Mutating a minibinder against an Arenibacter ASCH domain-containing protein

The target is an ASCH domain-containing protein from Arenibacter.

Target sequence: MENRSAKHMWGDFLEAHPEFASTKDPDTIQFFENENDADRHSQLALNRTKTATSFSLLGIQHRKESLPKIGSFLIIVDGRGNAQCVVRILSSALKPWFSITEEYSRRDGFDNLTQWKNTYWDYFSKQLSPFGRTPQESMIVICVSFEKVYG

Starting binder: SFFDDDDDDEDGRAIRLTRKFLDGEDEDDEELFHKKFAKLDLEDEGLLEVIRKAAKEKLYEIFGGDEELFEAFMEQLEILVPMLRKAVKEEQ

Computed backbone of the complex, before any changes:
């Protein structure tokens, strides 16, 4: 883990929870690319208002990443890379874009589904464009639920 | 063989899972869809063929008769199947 702020927070977490001492170091995650969204959503995760986040399946595949693993930890950072909290993945669901609900959008920290769709369509478009792909109404979204366990 | 939708054969299970997935059913553990698809005793090609047939039934209801949207959805599922099977093979 190259992020010093995240490394320190993980160390503090392990001191408080020694039962996880053998756990491999978690990845860091920044919500969205721009600083304002990253700061806002990291604070929503810290205050437990945001308990979900979403990924593009095509994005994961093109970047050659693994699907989110239930029970693993993530360290949420803000737009400046400062660690805000440790979360643990509770569930992971694959859903078509058109089936995302208002209730899910609120768990993801949005005011409503329209705001969720506008933000994620733009975000996924930027993530997919280097691979010559664009978002589609039929695209598969990975809906990840998590809980804050430290911070 | 003679068709029985209540039979536990793998084609019937794949059809039922696909219908539930496309209907957007909320389950307490959505990872069950991932594990159930990955555990089906069908080769990747055979599974995708059954999924395509089941999803085609929904063409007008879900995809509005838009064959391009349907094919885009199937393309993403073609990516999904190997990823799901890899994920199930890996511990935790």
């Amino acid at each position: 883990m190259e992020n010093r702020s995240a490394k320190h927070m993980w160390g503090d977490f392990l001191e408080a929870h020694p039962e996880f001492a053998s756990t491999k170091d978690p990845d860091t995650i920044q919500f969205f690319e721009n600083e304002n969204d990253a700061d806002r959503h990291s604070q929503l995760a810290l205050n437990r208002t945001k308990t979900a986040t979403s990924f593009s399946l095509l994005g994961i595949q093109h970047r050659k990443e693994s699907l989110p693993k239930i029970g693993s930890f993530l360290i949420i950072v803000d737009g400046r890379g400062n660690a805000q909290c440790v979360v643990r993945i509770l569930s992971s669901a694959l859903k078509p874009w058109f089936s995302i609900t208002e209730e899910y959008s609120r768990r993801d920290g949005f005011d409503n589904l329209t705001q969720w769709k506008n933000t994620y369509w733009d975000y996924f478009s930027k993530q997919l464009s280097p691979f010559g792909r664009t978002p589609q109404e039929s695209m598969i979204v990975i809906c990840v639920s998590f809980e804050k366990v430290y911070g | 063989s003679f068709f029985d939708d209540d039979d536990d054969d793998e084609d019937g299970r794949a059809i039922r899972l696909t219908r539930k997935f496309l209907d957007g059913e909320d389950e307490d553990d959505e990872e069950l869809f991932h594990k159930k698809f990955a555990k089906l005793d069908l080769e990747d090609e055979g599974l995708l063929e059954v999924i395509r047939k089941a999803a085609k039934e929904k063409l007008y209801e879900i995809f509005g008769g838009d064959e391009e949207l349907f094919e885009a959805f199937m393309e993403q599922l073609e990516i999904l199947v190997p990823m799901l099977r890899k994920a199930v093979k890996e511990e935790q």

All structures and binding changes here come from computation, and none has been measured in the lab.

The predicted binding outcome for D28V, with the starting binder as the template, is a gain. Position 28 lies in a binder loop, and neither aspartate nor valine holds a steady contact with the target. Elsewhere, binder F21 begins to pack against target I140. Removing a charge from this acidic loop may help it settle, but any benefit looks indirect. D28V joins the template.

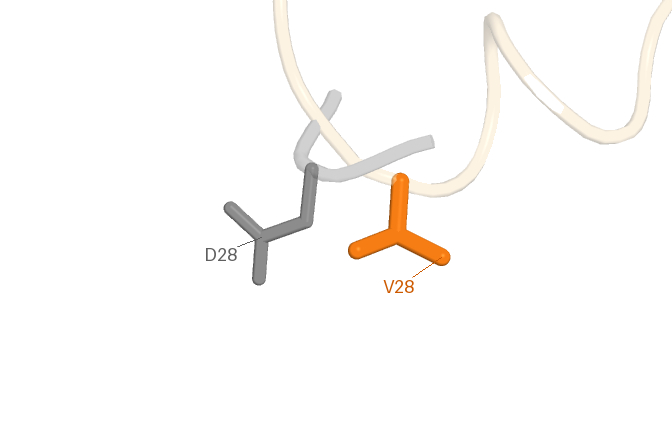
D28V, with no target residue near enough to draw; in close-ups the old side chain is gray, the new one orange and target residues blue. The close-ups each come from a single predicted structure, whose polar contacts are dashed; a bond that most other predictions lack is treated as absent in the text.

The A87Q variant is predicted to leave the binder less able to bind. Alanine and glutamine at this helix 4 position both only graze target L67. Farther off, binder F73 picks up target P96, but binder F21, H34 and D26 lose their contacts with target I140, L94 and K95, respectively. Nothing local accounts for that shift, and alanine stays.

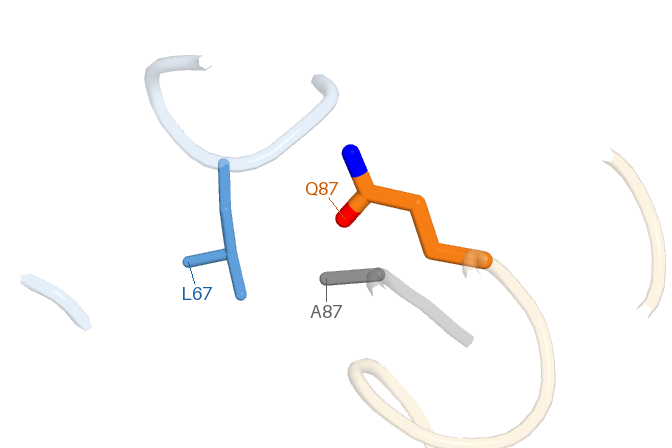
A87Q beside target L67.

For G24Q/L84Y, modelled binding is far weaker than the template's, and the complex cannot be placed with confidence. In the template, binder loop residue G24 makes a backbone hydrogen bond to target K95, and L84 in helix 4 rests against target L67. Glutamine may restrict a turn that needs glycine's flexibility, or tyrosine may be too bulky; the pair cannot tell us which.

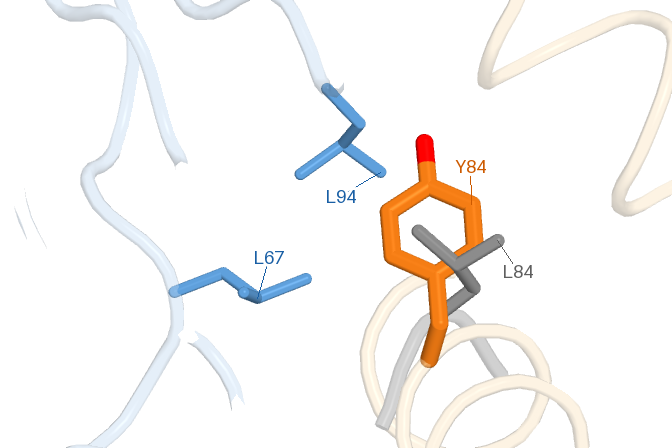
L84Y with target L67 and L94, the variant laid onto the earlier design's pose.

Relative to the template, M83H makes the predicted interaction much weaker. Binder M83, in helix 4, lies against target L57, Q61 and L67, whereas the histidine variant has no reliable pose. A flexible, nonpolar chain can mould itself between those leucines, and a rigid, polar ring probably cannot.

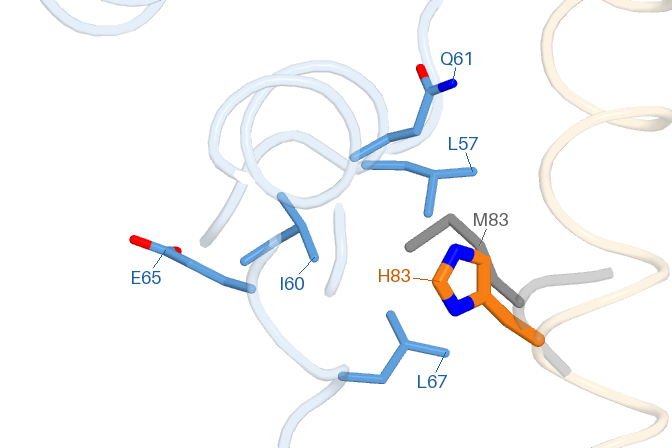
M83H among target L57, I60, Q61, E65 and L67.

The computed outcome for I79K is a large loss. One helical turn from M83, binder I79 packs against target Q61, and with lysine there the model finds no convincing arrangement. The likely cost is replacing a compact hydrophobic group with a long, charged one that needs water or an acidic partner.

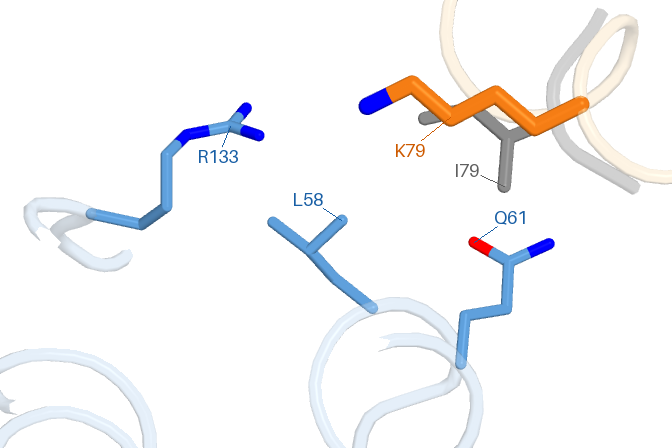
I79K with target L58, Q61 and R133.

E30F/I62F is expected to leave the binder about as able to bind as before. In helix 2, binder E30 only brushes target S92 and A93, while F30 packs against S92 and L94. In helix 3, either side chain at 62 meets target F98. Binder E31 and F63 also gain contacts, with target I70 and S138. The extra packing brings no net benefit, though the mutations could offset each other, and neither is kept.

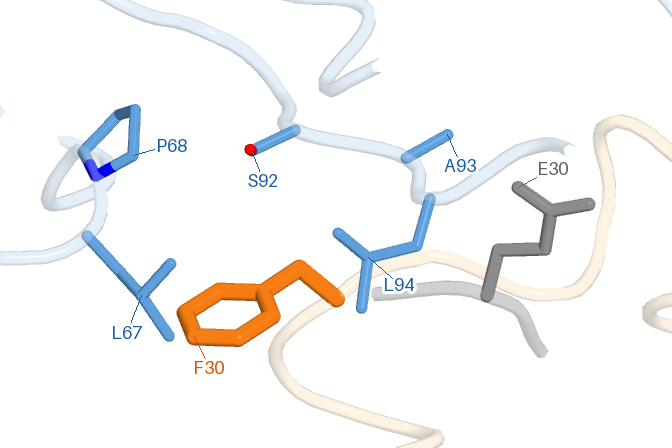
E30F with target L67, P68, S92, A93 and L94, the old binder laid onto the new pose.

With L80F, predicted binding falls far below the template's. Binder L80 reaches from helix 4 to target L57 and L94, a leucine meeting leucines. Phenylalanine is also hydrophobic, yet gives no trustworthy pose, which suggests that size and shape matter here as well as greasiness.

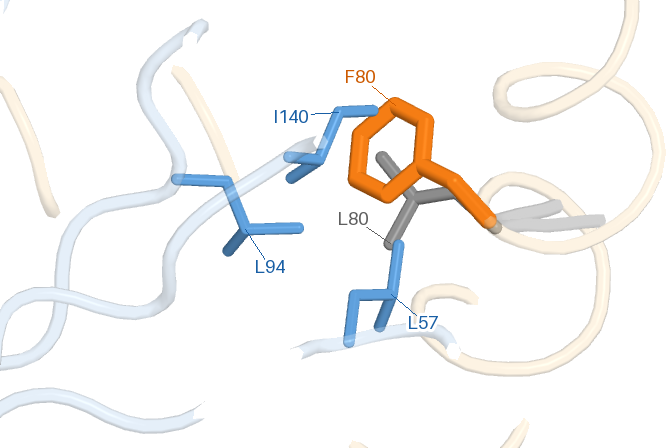
L80F with target L57, L94 and I140.

Against the template, E30I/A72N makes the modelled interaction stronger. Where glutamate scarcely reached the target, binder I30 packs against L67, S92 and L94, and its backbone hydrogen-bonds to that of S92. In helix 4, N72 lies against target Q136 as alanine did. Binder L59 gains target F98 and binder F63 gains target E137, while binder F73 loses its backbone hydrogen bond to target S138. Isoleucine plausibly suits the target leucines better than a carboxylate, but neither mutation is tested alone, so the credit is shared. Both enter the template.

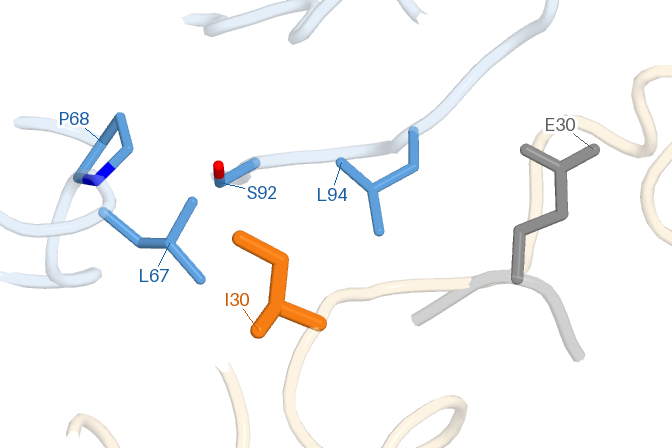
E30I with target L67, P68, S92 and L94, the old binder laid onto the new pose.

For F63N/Q76I, the predicted outcome is a large loss, with no dependable pose. In the template, binder F63 in helix 3 covers target F98 and E137. Binder Q76 in helix 4 packs against target M139 and I140 and hydrogen-bonds to the I140 backbone. The variant gives up both an aromatic ring and the amide available for that bond, and either could be responsible.

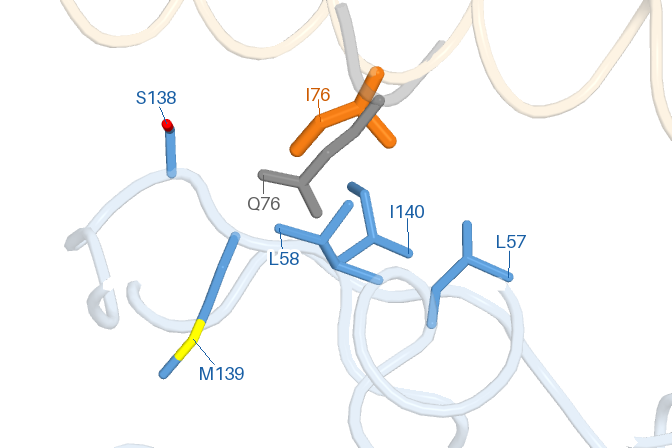
Q76I with target L57, L58, S138, M139 and I140.

The L69P variant is predicted to leave the binder far better able to bind. Near the start of helix 4, binder L69 packs against target Q136, E137 and S138. Proline gives up that packing but retains the backbone hydrogen bond to S138. Farther along the helix, binder I79 now reaches target L57, and binder L84 reaches target L94. Proline is often comfortable in a helix's first turn, and may set this one at a better angle. L69P is carried forward.

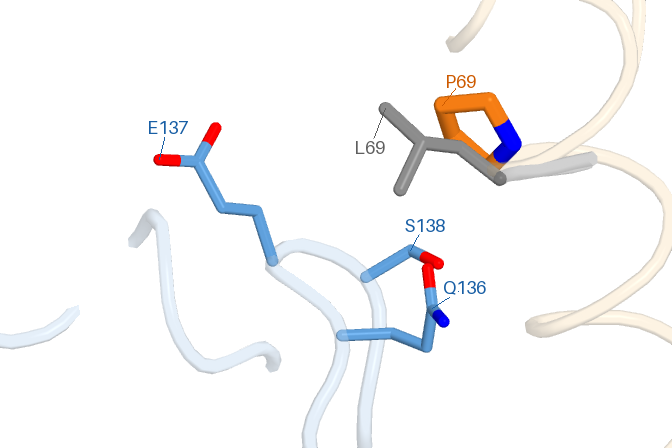
L69P with target Q136, E137 and S138.

In the case of M83F, computed binding is much weaker than that of the updated template. The ring keeps target Q61 and L67 but trades L57 for I60, and binder I79 also loses L57. Binder H34 lets go of target S92 and L94, which binder I30 takes up instead. Taken with histidine, this suggests that the site prefers a pliable chain to a ring, polar or not.

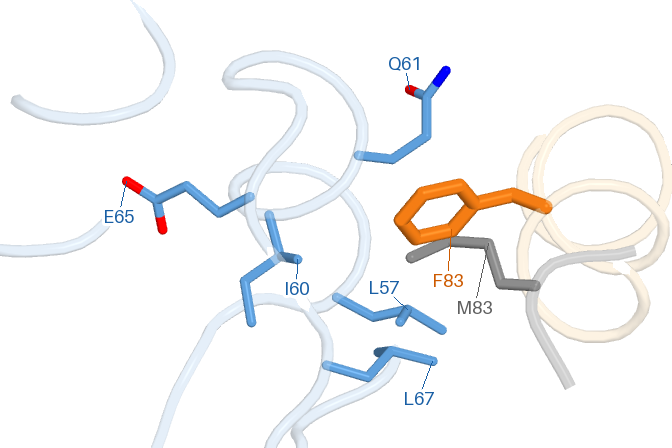
M83F among target L57, I60, Q61, E65 and L67.

Relative to the template, F63Q/F73M weakens the predicted interaction greatly. Binder Q63 still touches target F98 but no longer E137. In helix 4, M73 packs against target P96, S138 and I140, where F73 only skimmed S138. Binder L22 gains a backbone hydrogen bond to target S99, but binder F21, H34 and I79 lose contacts with target K95, S92 and L57, respectively. Losing the aromatic partner for F98 may be the cost, though methionine could contribute.

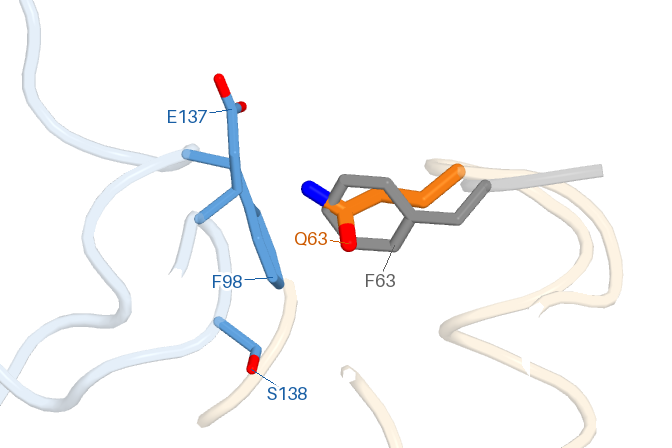
F63Q with target F98, E137 and S138.

The modelled outcome for L80E is a large loss. Glutamate keeps target L57 but exchanges L94 for Q61. The binder's loop and helix 2 also rearrange: V28 and I30 form backbone hydrogen bonds with target L94 and S92, while D26 loses its salt bridge to target K95 and H34 leaves target S92 and L94. A charge is probably costly to bury in this hydrophobic patch.

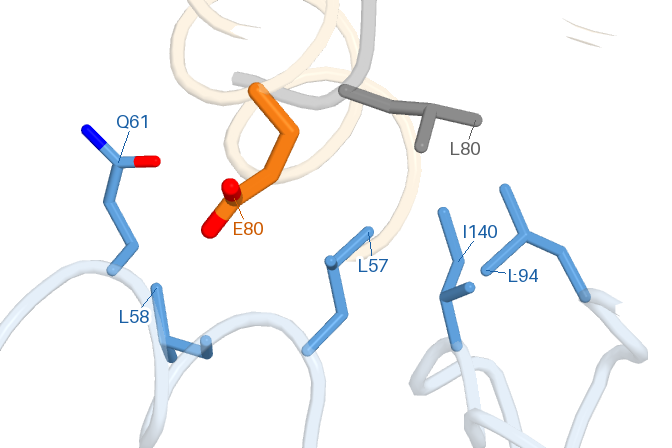
L80E with target L57, L58, Q61, L94 and I140.

L59V/L80Y is expected to leave the binder far less able to bind. The shorter valine in helix 3 has no steady hold on target F98, which binder L59 reached. Y80 still meets target L57 and L94, but binder H34 and I79 lose L94 and L57, and binder G24 loses its hydrogen bond to target K95. Crowding by the ring would fit the L80F result, although valine may share the blame.

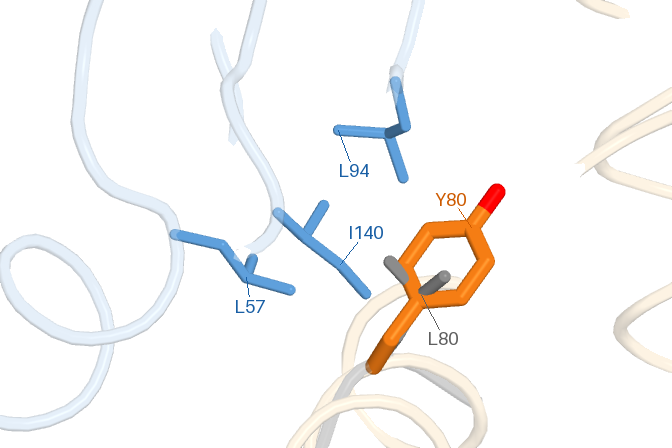
L80Y with target L57, L94 and I140.

With F63P, predicted binding is far weaker than the template's. Binder F63 packs against target F98 and E137, whereas proline makes no lasting contact, and the loop and helix 2 shift as they did with L80E. Every replacement tried at 63 removes the ring and fares badly, consistent with a need for aromatic packing. This one isolates the position, though proline may also distort helix 3.

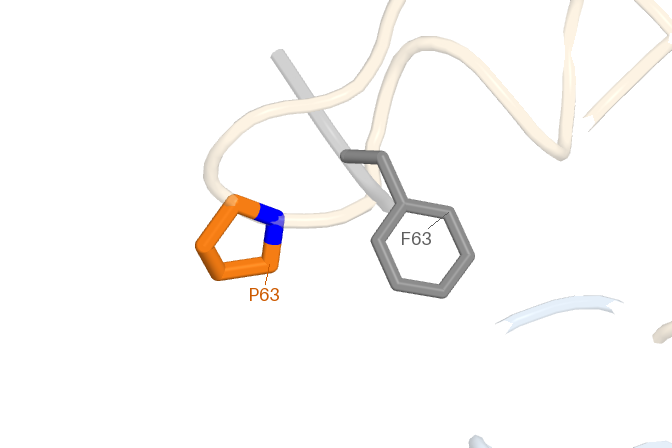
F63P, the old binder laid onto the new pose, with no target residue near enough to draw.

Compared with the template, F73M/L77P makes the computed interaction much weaker, and the pose becomes uncertain. Binder F73 and L77 have only glancing contacts, with target S138 and I140 respectively, so they may chiefly support the binder's own fold. Proline in the middle of helix 4 would be expected to kink it, but F73M appears only in pairs that lose ground and cannot be cleared.

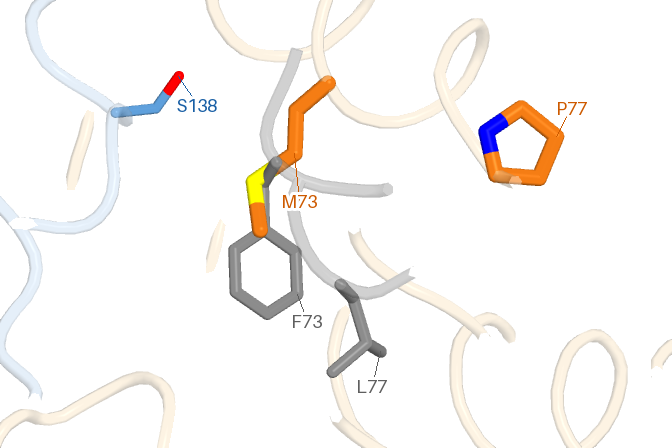
F73M/L77P with target S138, the variant laid onto the earlier design's pose.

The predicted outcome for L22F is a large loss. Both leucine and phenylalanine at this helix 1 position pack against target F98. However, binder G24 loses its backbone hydrogen bond to target K95, and binder E68 its packing against target Q136. The larger ring may displace the adjoining loop, although these changes only partly explain so steep a drop.

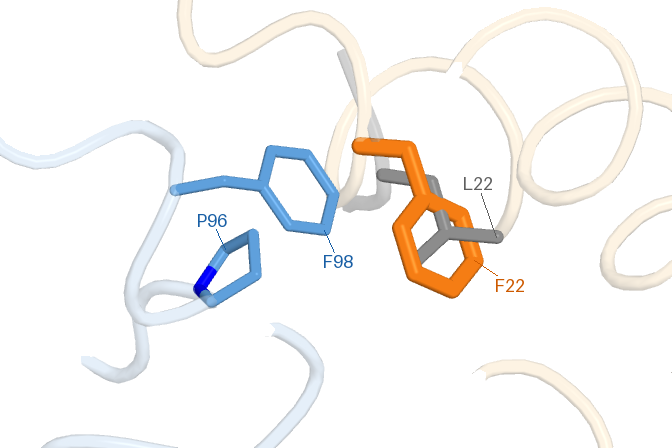
L22F with target P96 and F98.

The L77F variant is predicted to leave the binder less able to bind. Either side chain makes only marginal contact with target I140. The rearrangement seen with L80E returns, with binder V28 and I30 gaining contacts as D26 and H34 lose theirs. The ring may disturb the binder's internal packing, but the local contacts offer no explanation, and leucine stays.

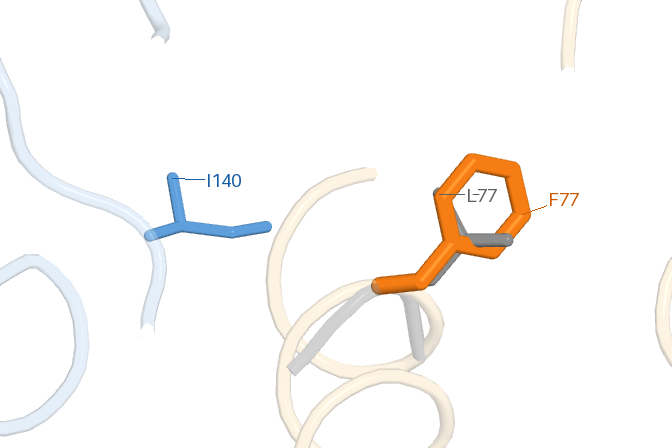
L77F beside target I140.

The best design overall is D28V/E30I/L69P/A72N, with a confidently modelled interface and far stronger predicted binding than the starting binder.

Final binder: SFFDDDDDDEDGRAIRLTRKFLDGEDEVDIELFHKKFAKLDLEDEGLLEVIRKAAKEKLYEIFGGDEEPFENFMEQLEILVPMLRKAVKEEQ

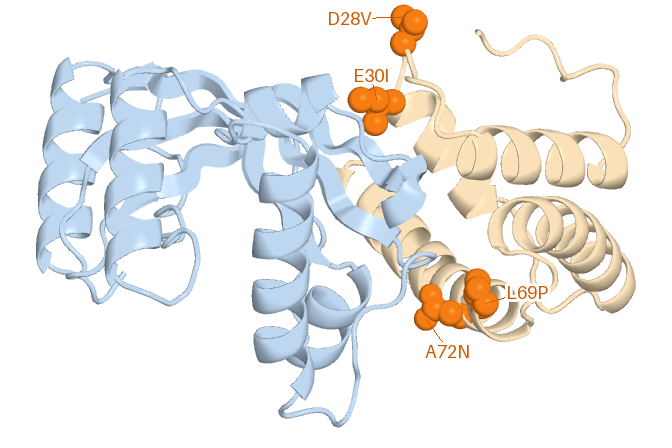
The final complex, with the target pale blue, the binder pale orange and the side chains that differ from the start as orange spheres.

The predictions favor a binder that covers target L57, Q61, L67 and L94 with aliphatic side chains from helix 4: I79, L80, M83 and L84. Leucine at 80 and methionine at 83 beat every replacement tried. Around target F98 they favor binder L22, L59 and I62 with an aromatic F63, while binder F21 spans target L94 to P96 and I140.

Polar contacts border these patches in the final model. Binder G24, E25 and D26 hold target K95, binder H34 bonds to the target S92 backbone, and binder E68, N72, E75 and Q76 engage target R133 and the stretch from Q136 to I140. Most are not tested individually, so they are features to preserve rather than proven requirements.

The predictions also favor valine at binder position 28, proline at 69, and I30 together with N72, although I30 lies against target A93 in the final pose. They argue against charges at 79 and 80, rings at 22, 77, 80 and 83, glutamine at 87, loss of the ring at 63, and probably proline in the middle of helix 4. Added contacts alone are a poor guide, since several variants gain some and are still predicted to bind more weakly.